The target is an ANTAR domain-containing protein from Mycobacteriaceae.

Target sequence: MWPASWTNGYQNAPAQHLDQARTLHLAEGTLMALLRCRDRAAMDDLVEGARSACLSPYAVAAALVSVIAGDSAPDSQDPAHVLVRQRWGALLGL

Starting minibinder: SLSPEEKREIEKKIQEKQLELEYTMVQIESRGIDLYREKGIPPELIEEALQFIRAGKPLEPRDVVDDPEAQKLIKKAQELMEKIKELEKKLAQ

Folding the sequences together gives this model.
């Protein structure tokens, strides 16, 4: 989630944005493989999923990567993990 | 000056616009990948635009890239930043 005061504090947290961008690209690559699509279509699906649940796309990307890495509980109630299982779970074999 | 109900409504609007800004920023980054792959446009141009938007620095979308889709997304992100700033000012009163 972006800082509460986006305009005032954001420019002072560049390491967090780098980590978020890296996680976003890992999620993009994962979806390309799952959906057999190009990177633009994968990113569009990530954003569409996040928007449908009113979630940050960075939180959804982190949840997807966490699920792929085996780092998440299979019945997590975190909304981003719920979304990942609902939207992509069949493709992930969940 | 603002009632608790008015503050909660403004905070909800800020949150909604912050989410839309995040979606838009991701879409800008994704368009930058397409532009590099399809037209050889250096990804640094889009990366710099994202940094300017985050910092609230002035940026003319047409000066970033000659791509109407990217220009529309950049303009949308800038407009969202301005709306968030205006709403934050109301909360600070």
């Amino acid at each position: 989630m972006w800082p509460a005061s986006w305009t005032n504090g954001y420019q002072n947290a560049p390491a967090q944005h780098l980590d978020q961008a890296r996680t976003l690209h890992l999620a993009e690559g994962t979806l390309m493989a799952l959906l057999r699509c190009r990177d633009r279509a994968a990113m569009d699906d990530l954003v569409e999923g996040a928007r449908s649940a009113c979630l940050s796309p960075y939180a959804v990307a982190a949840a997807l990567v966490s699920v792929i890495a085996g780092d998440s509980a299979p019945d997590s109630q975190d909304p981003a993990h719920v979304l990942v299982r609902q939207r992509w779970g069949a493709l992930l074999g969940l | 000056s603002l009632s608790p109900e008015e503050k909660r409504e403004i905070e909800k609007k800020i949150q909604e616009k912050q989410l839309e800004l995040e979606y838009t920023m991701v879409q800008i980054e994704s368009r930058g990948i397409d532009l590099y792959r399809e037209k050889g446009i250096p990804p640094e141009l889009i990366e710099e635009a994202l940094q300017f938007i985050r910092a609230g620095k002035p940026l003319e979308p047409r000066d970033v890239v000659d791509d109407p889709e990217a220009q529309k997304l950049i303009k949308k992100a800038q407009e969202l930043m301005e709306k968030i700033k205006e709403l934050e000012k109301k909360l600070a009163q």

All structures and binding effects described here are computed predictions, not measurements.

The first step changes the binder's tyrosine 23 to phenylalanine, methionine 25 to alanine and glutamate 88 to alanine. Tyr23, on helix 1, lies against the target's Val47, Ala50, Arg51 and Pro57 and hydrogen-bonds to the backbone of Ala50 and Leu55. Met25 grazes target Tyr58, and Glu88, on helix 3, hydrogen-bonds to target Thr7. The set is predicted to be tolerated, and the starting design remains the current lead. Phe23 keeps the packing without the hydrogen bonds, Ala25 rests on Tyr58, and Ala88 loses touch. The ring may matter more than its hydroxyl, though contacts also come and go elsewhere.

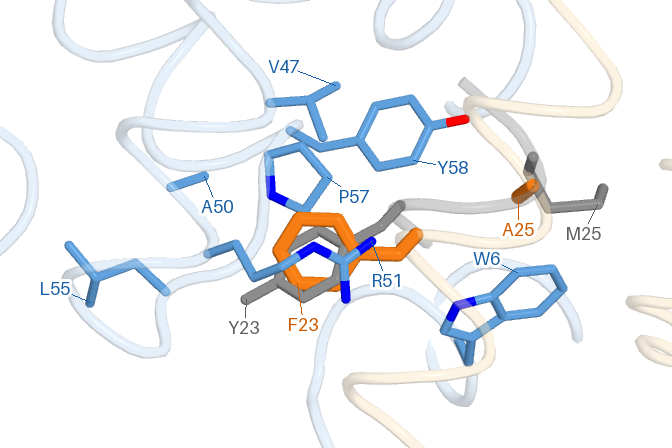
Tyrosine 23 to phenylalanine and methionine 25 to alanine near target Val47, Arg51, Pro57 and Tyr58, with old side chains gray, new ones orange and target residues blue. The close-ups each come from a single predicted structure, whose polar contacts are dashed; the text counts only contacts that most of the models share.

The next step takes tyrosine 23 out of that pocket by changing it to aspartate, and changes glutamate 69, which forms a salt bridge from helix 3 to target Arg40, to valine. The modelled interaction gets much weaker, and both are dropped. No reliable bound arrangement emerges. A small charged group probably suits the largely nonpolar pocket poorly, but the missing salt bridge could also contribute.

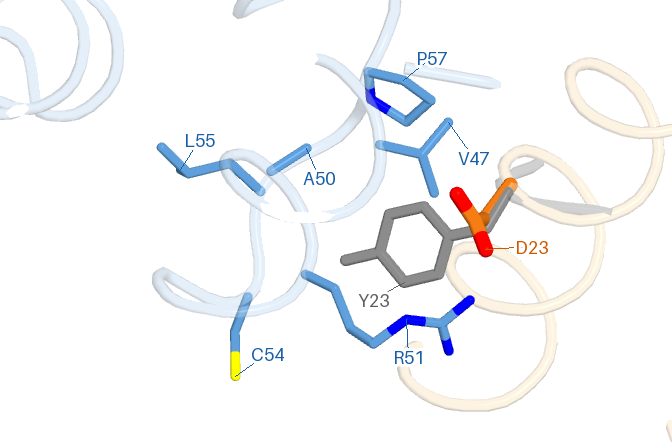
Tyrosine 23 to aspartate, laid onto the earlier pose, with target Val47, Ala50, Arg51 and Pro57.

Step three combines tyrosine 23 to leucine, arginine 54 to tyrosine and glutamate 69 to alanine. Besides the pocket and the Arg40 salt bridge, this involves helix 2, where Arg54 leans on the target's Trp2 and Tyr10. The variant is predicted to bind far more weakly and is set aside. Again the binder cannot be placed with confidence. Leucine may be a poor stand-in for a flat ring, although the other substitutions could equally be responsible.

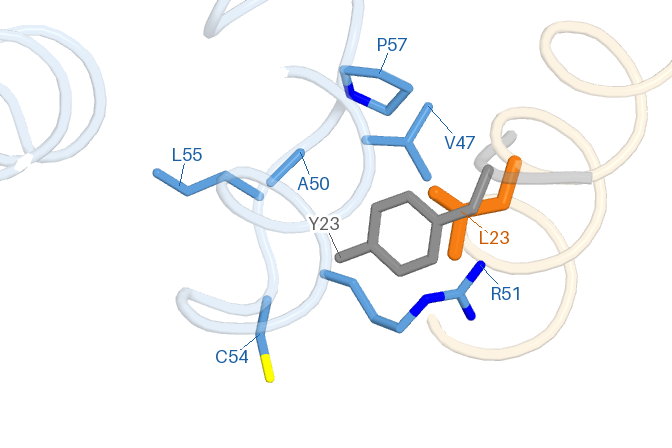
Tyrosine 23 to leucine, with target Val47, Ala50, Arg51 and Pro57.

On helix 1, isoleucine 33 sits against the target's Asp39, and step four changes isoleucine 33 to glutamine. The modelled interaction gets much stronger, making this the current lead. Gln33 lightly touches target His25, Glu28 and Asp39, while a few contacts fade elsewhere. Such light contact does not fully explain the gain, but an amide probably suits this polar, acidic patch better than a hydrocarbon does.

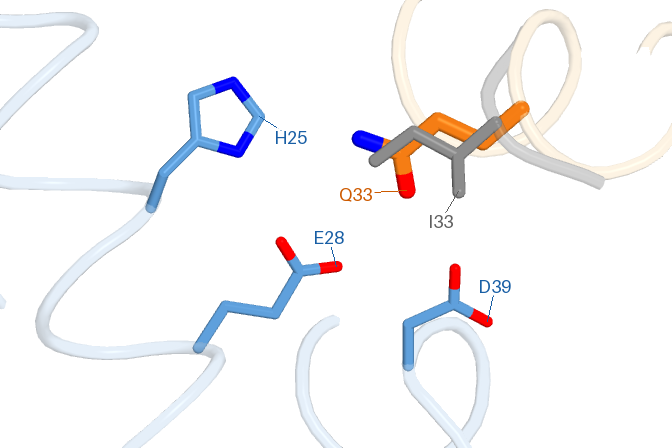
Isoleucine 33 to glutamine, with target His25, Glu28 and Asp39.

Staying on helix 1, step five changes glutamine 27 to methionine, glutamate 29 to arginine and arginine 37 to lysine. Gln27 brushes target Arg51, Glu29 hydrogen-bonds to target His25, and Arg37 pairs with target Asp39 close to the like-charged Arg38. The combination is predicted to be very damaging, so the current lead stands. Met27 still brushes Arg51 and Lys37 keeps the salt bridge, but Arg29 only skims the target's Ala21, His25 and Tyr58. A long, positive side chain may fit badly at 29, though its effect is not isolated.

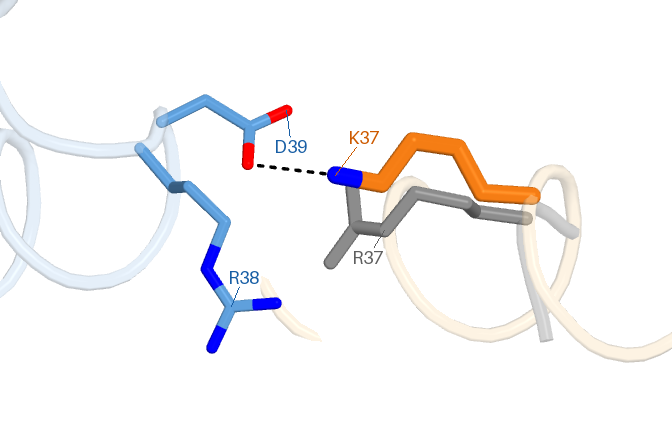
Arginine 37 to lysine, with target Arg38 and Asp39.

Step six changes glutamate 47 to aspartate and phenylalanine 52 to lysine, at helix 2 positions with no lasting target contact. Predicted binding is essentially unchanged, and neither is adopted. The new side chains also stay clear of the target, which probably explains the indifference.

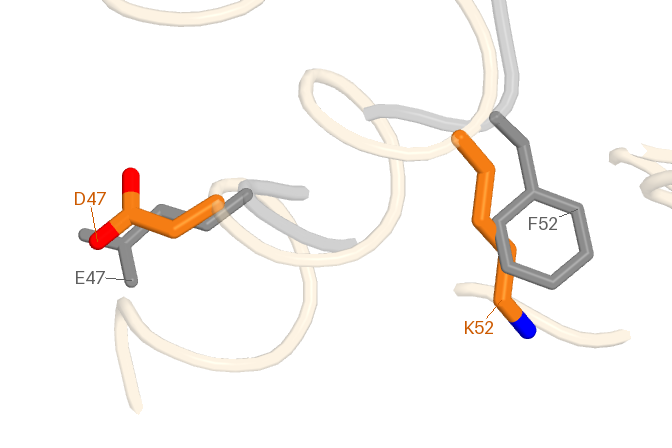
Glutamate 47 to aspartate and phenylalanine 52 to lysine, with no target residue near enough to draw.

In step seven, the substitutions are glutamine 33 to methionine, arginine 54 to tyrosine and glutamate 69 to arginine. Gln33 borders the acidic patch, Arg54 now rests on target Tyr10 and His17, and Glu69 pairs with target Arg40. Modelled binding becomes much weaker, and the variant is discarded. The binder shifts: Met33 only grazes Asp39, Tyr54 lies on target Pro14, and Tyr23 loses its hydrogen bond to target Ala50. Arg69 puts a positive charge beside Arg40, so repulsion and the loss of the polar group at 33 are both plausible causes.

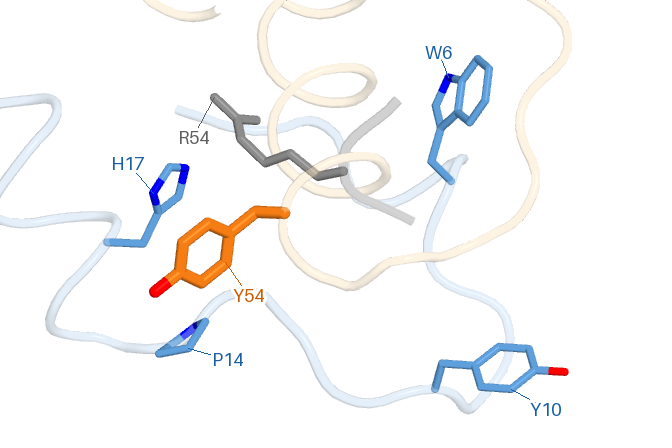
Arginine 54 to tyrosine, with target Trp6, Tyr10, Pro14 and His17.

Leucine 19, on helix 1, nestles against the target loop of Cys54, Leu55 and Ser56. Step eight changes leucine 19 to histidine. This is predicted to be highly damaging, and leucine stays. His19 still touches Leu55 and Ser56 and even hydrogen-bonds to the backbone of Cys54. The loop seems to favor leucine's nonpolar shape, and a new hydrogen bond apparently cannot make up for losing it.

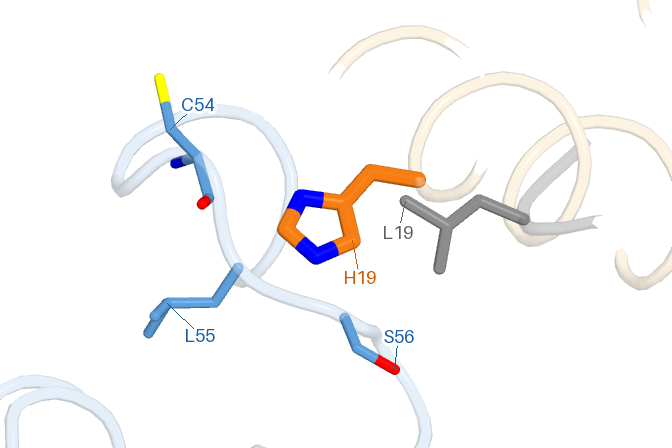
Leucine 19 to histidine, with target Cys54, Leu55 and Ser56.

Step nine pairs aspartate 34 to glutamate with alanine 55 to isoleucine. Asp34, on helix 1, forms a salt bridge with target Arg40 but sits near the target's negative Asp39, while Ala55, on helix 2, has no steady partner. The design is predicted to bind more tightly and becomes the current lead. Glu34 keeps the salt bridge and, in this model, clears Asp39, and Ile55 just reaches target Gln11. Glutamate's extra length may place the charge better, though either substitution could be helping.

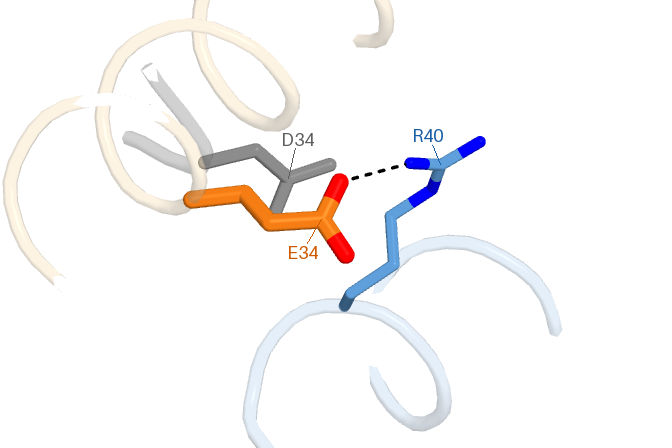
Aspartate 34 to glutamate, with target Arg40.

Step ten tries glutamate 47 to aspartate alone, at a position still away from the interface. It is predicted to be tolerated, and the current lead is unchanged. Asp47 finds no partner either, so the length of this acid appears to matter little.

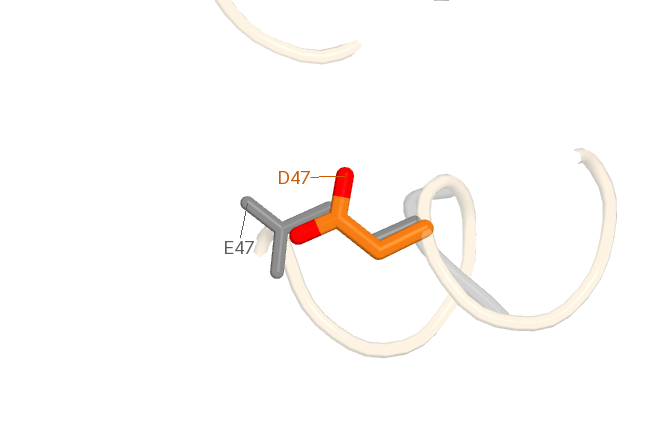
Glutamate 47 to aspartate, with no target residue within drawing range.

Next come leucine 19 to valine, glutamine 27 to leucine and arginine 54 to valine. Here Leu19 contacts the target's Cys54 and Ser56, Gln27 skims its Val47 and Arg51, and Arg54 rests on its Tyr10. The modelled interaction gets weaker, and none is kept. In a shifted pose, Leu27 meets Val47 and Val54 meets target Trp6, but Val19 only brushes target Leu55. Valine may be too short to cover the loop, although the other changes cloud the comparison.

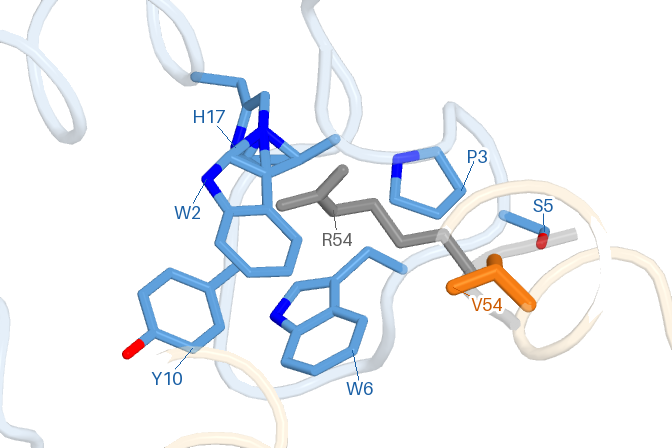
Arginine 54 to valine, with target Trp2, Trp6, Tyr10 and His17.

Step twelve changes glutamate 29 to valine and serine 30 to valine. Glu29 hydrogen-bonds to target His25, and Ser30 touches target Met43. Together they are predicted to be advantageous, and both join the current lead. Val29 sits lightly by the target's Leu24, His25 and Met43, and Val30 presses on Arg40 and Met43. The binder's Gln33 now hydrogen-bonds to target Glu28 and Asp39. Compact nonpolar groups probably suit the surface around Met43 and may help seat that glutamine. Evidently the old hydrogen bond to His25 is dispensable in this setting.

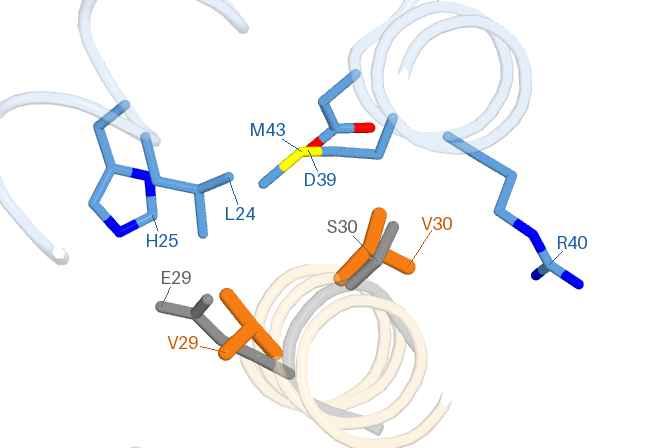
Glutamate 29 to valine and serine 30 to valine, with target Leu24, His25, Arg40 and Met43.

The following step changes valine 30 to glutamine, at that contact with target Arg40 and Met43, and glutamine 51 to isoleucine, at a helix 2 position with no regular partner. Predicted binding gets much weaker, so the current lead holds. Ile51 stays off the target. Gln30 keeps the packing and hydrogen-bonds to target Asp39, but Gln33 loses its bonds to Glu28 and Asp39, and the binder's Glu22 comes off target Tyr58. The longer side chain may compete with Gln33, though an indirect effect of Ile51 cannot be excluded.

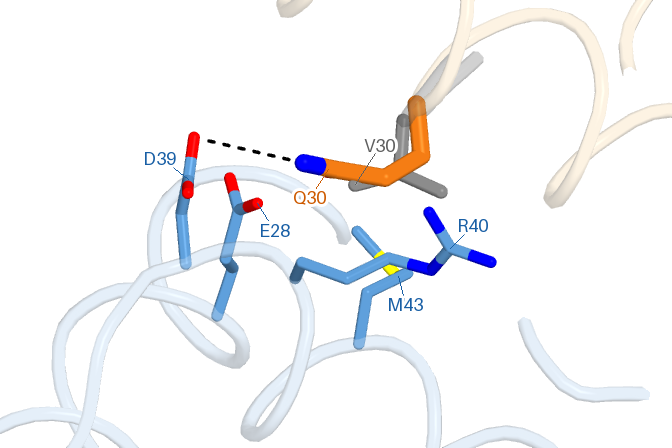
Valine 30 to glutamine, with target Glu28, Asp39, Arg40 and Met43.

Step fourteen brings methionine 25 to glutamate, glutamine 27 to histidine and glutamate 47 to aspartate. Met25 and Gln27 make only glancing contact with target Tyr58 and Arg51, respectively, and Glu47 makes none. The modelled interaction gets stronger, and all are carried forward. Glu25 hydrogen-bonds to Tyr58 and His27 lies against target Val47, while the binder's Val29 settles onto target Leu24. Since Asp47 remains out of contact and was neutral alone, the gain probably comes from position 25, position 27 or both.

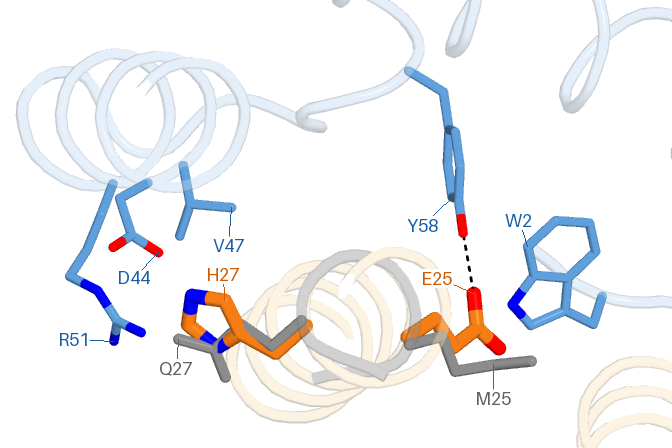
Methionine 25 to glutamate and glutamine 27 to histidine, with target Val47, Arg51 and Tyr58.

Arginine 54 now leans on target His17, and step fifteen changes arginine 54 to lysine. The modelled interaction holds steady, and arginine is retained. Lys54 makes the same contact, suggesting that either long, positive side chain serves here.

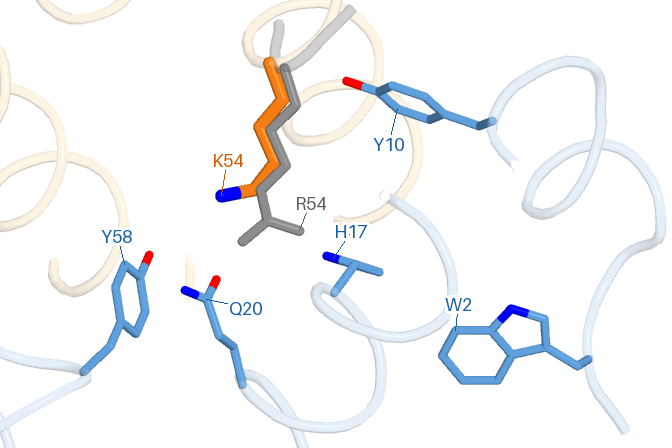
Arginine 54 to lysine, with target Trp2, Tyr10, His17 and Tyr58.

Step sixteen changes leucine 19 to valine and glutamate 25 to aspartate. Leu19 covers the target's Cys54, Leu55 and Ser56, and Glu25 hydrogen-bonds to its Tyr58. This variant is predicted to bind more weakly and is not taken up. Val19 hardly reaches Leu55 and Ser56, and Asp25 loses the hydrogen bond. Each side chain is a carbon shorter than before, so lost reach is the likely problem at one or both sites.

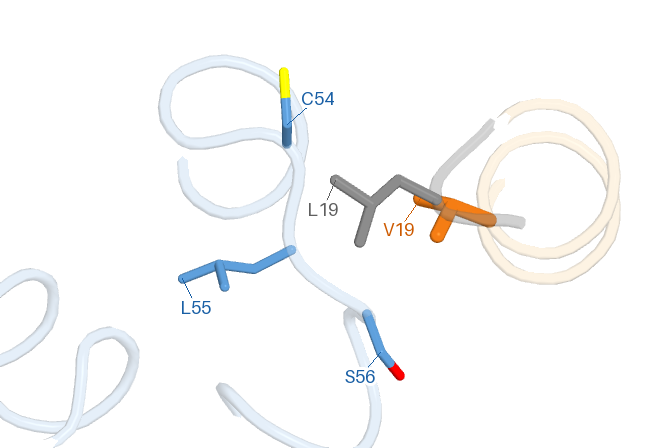
Leucine 19 to valine, with target Cys54, Leu55 and Ser56.

In step seventeen, the changes are glutamine 18 to alanine on helix 1 and isoleucine 55 to phenylalanine on helix 2, where neither residue currently holds a steady contact. The pair is predicted to be tolerated, leaving the current lead in place. Ala18 meets target Trp6 and Phe55 meets target Gln11, while the binder's Ile14 and Leu21 also reach Trp6. Extra packing near the target's N-terminus seems to add little.

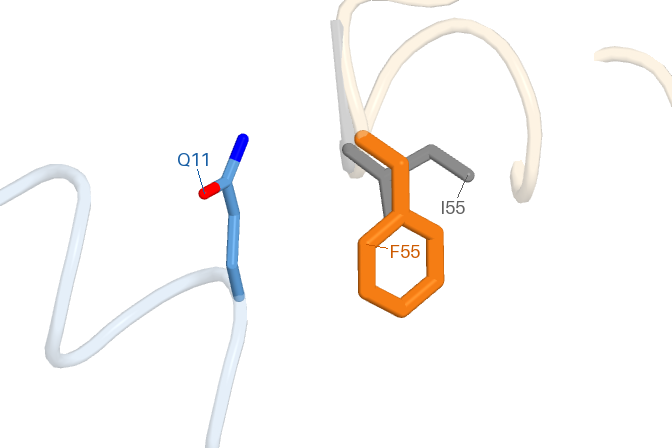
Isoleucine 55 to phenylalanine, with the old binder laid onto the new pose, beside target Gln11.

Step eighteen changes leucine 21 to arginine, at a helix 1 position with no persistent contact in the current lead. Predicted binding stays about level, and leucine is kept. Arg21 also fails to engage the target, which probably explains the result, although the binder's Arg54 gains a hydrogen bond to target His17.

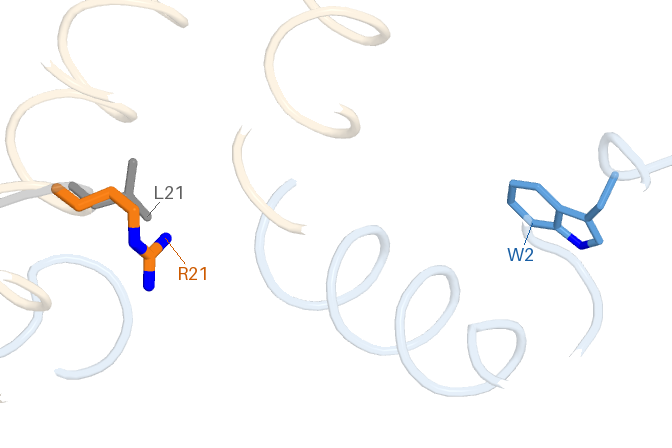
Leucine 21 to arginine, with target Trp2.

The best design overall is the one from step fourteen, predicted to bind far more tightly than the start, with a confidently modelled interface. It carries Glu25, His27, Val29, Val30, Gln33, Glu34, Asp47 and Ile55.

Final sequence: SLSPEEKREIEKKIQEKQLELEYTEVHIVVRGQELYREKGIPPELIDEALQFIRIGKPLEPRDVVDDPEAQKLIKKAQELMEKIKELEKKLAQ

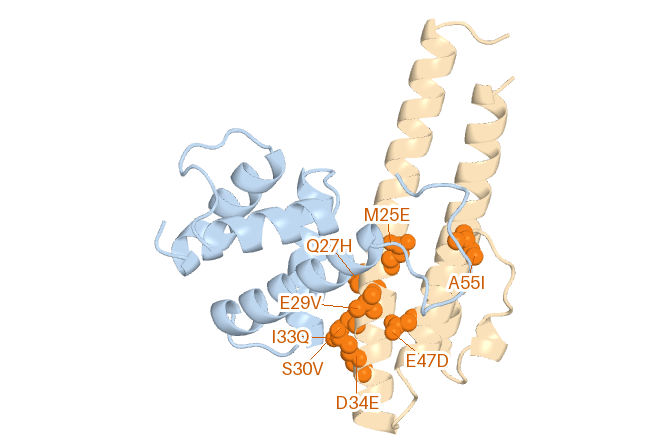
The whole final complex, with the target pale blue, the binder pale orange and side chains that differ from the start as orange spheres.

The predictions favor an interface carried mainly by binder helix 1, with a nonpolar center. That means leucine at 19 against the target's Cys54 to Ser56 loop, an aromatic ring at 23 among target Val47, Ala50, Arg51 and Pro57, and compact valines at 26, 29 and 30 over target Leu24 and Met43. His27 adds contact with target Val47.

Around that center, they favor polar side chains with enough reach. Glutamine at 33, the clearest single gain, ends up hydrogen-bonded to target His25, Glu28 and Asp39. The binder's Glu22 and Glu25 bond to target Ser56 and Tyr58, respectively. Salt bridges join its Glu20 to target Arg51, its Glu34 and Glu69 to Arg40, and its Arg37 to Asp39, although some like charges remain close, including Glu34 and Asp39. Arginine or lysine serves at 54, while changes at 18, 21, 47, 52 and 55 can be tolerated.

The predictions argue most directly against histidine at 19 and isoleucine at 33. With less certainty, because the substitutions came in groups, they also discourage valine at 19, a non-aromatic residue at 23, aspartate at 25, long side chains at 29 or 30, tyrosine or valine at 54, and giving up the acid at 69.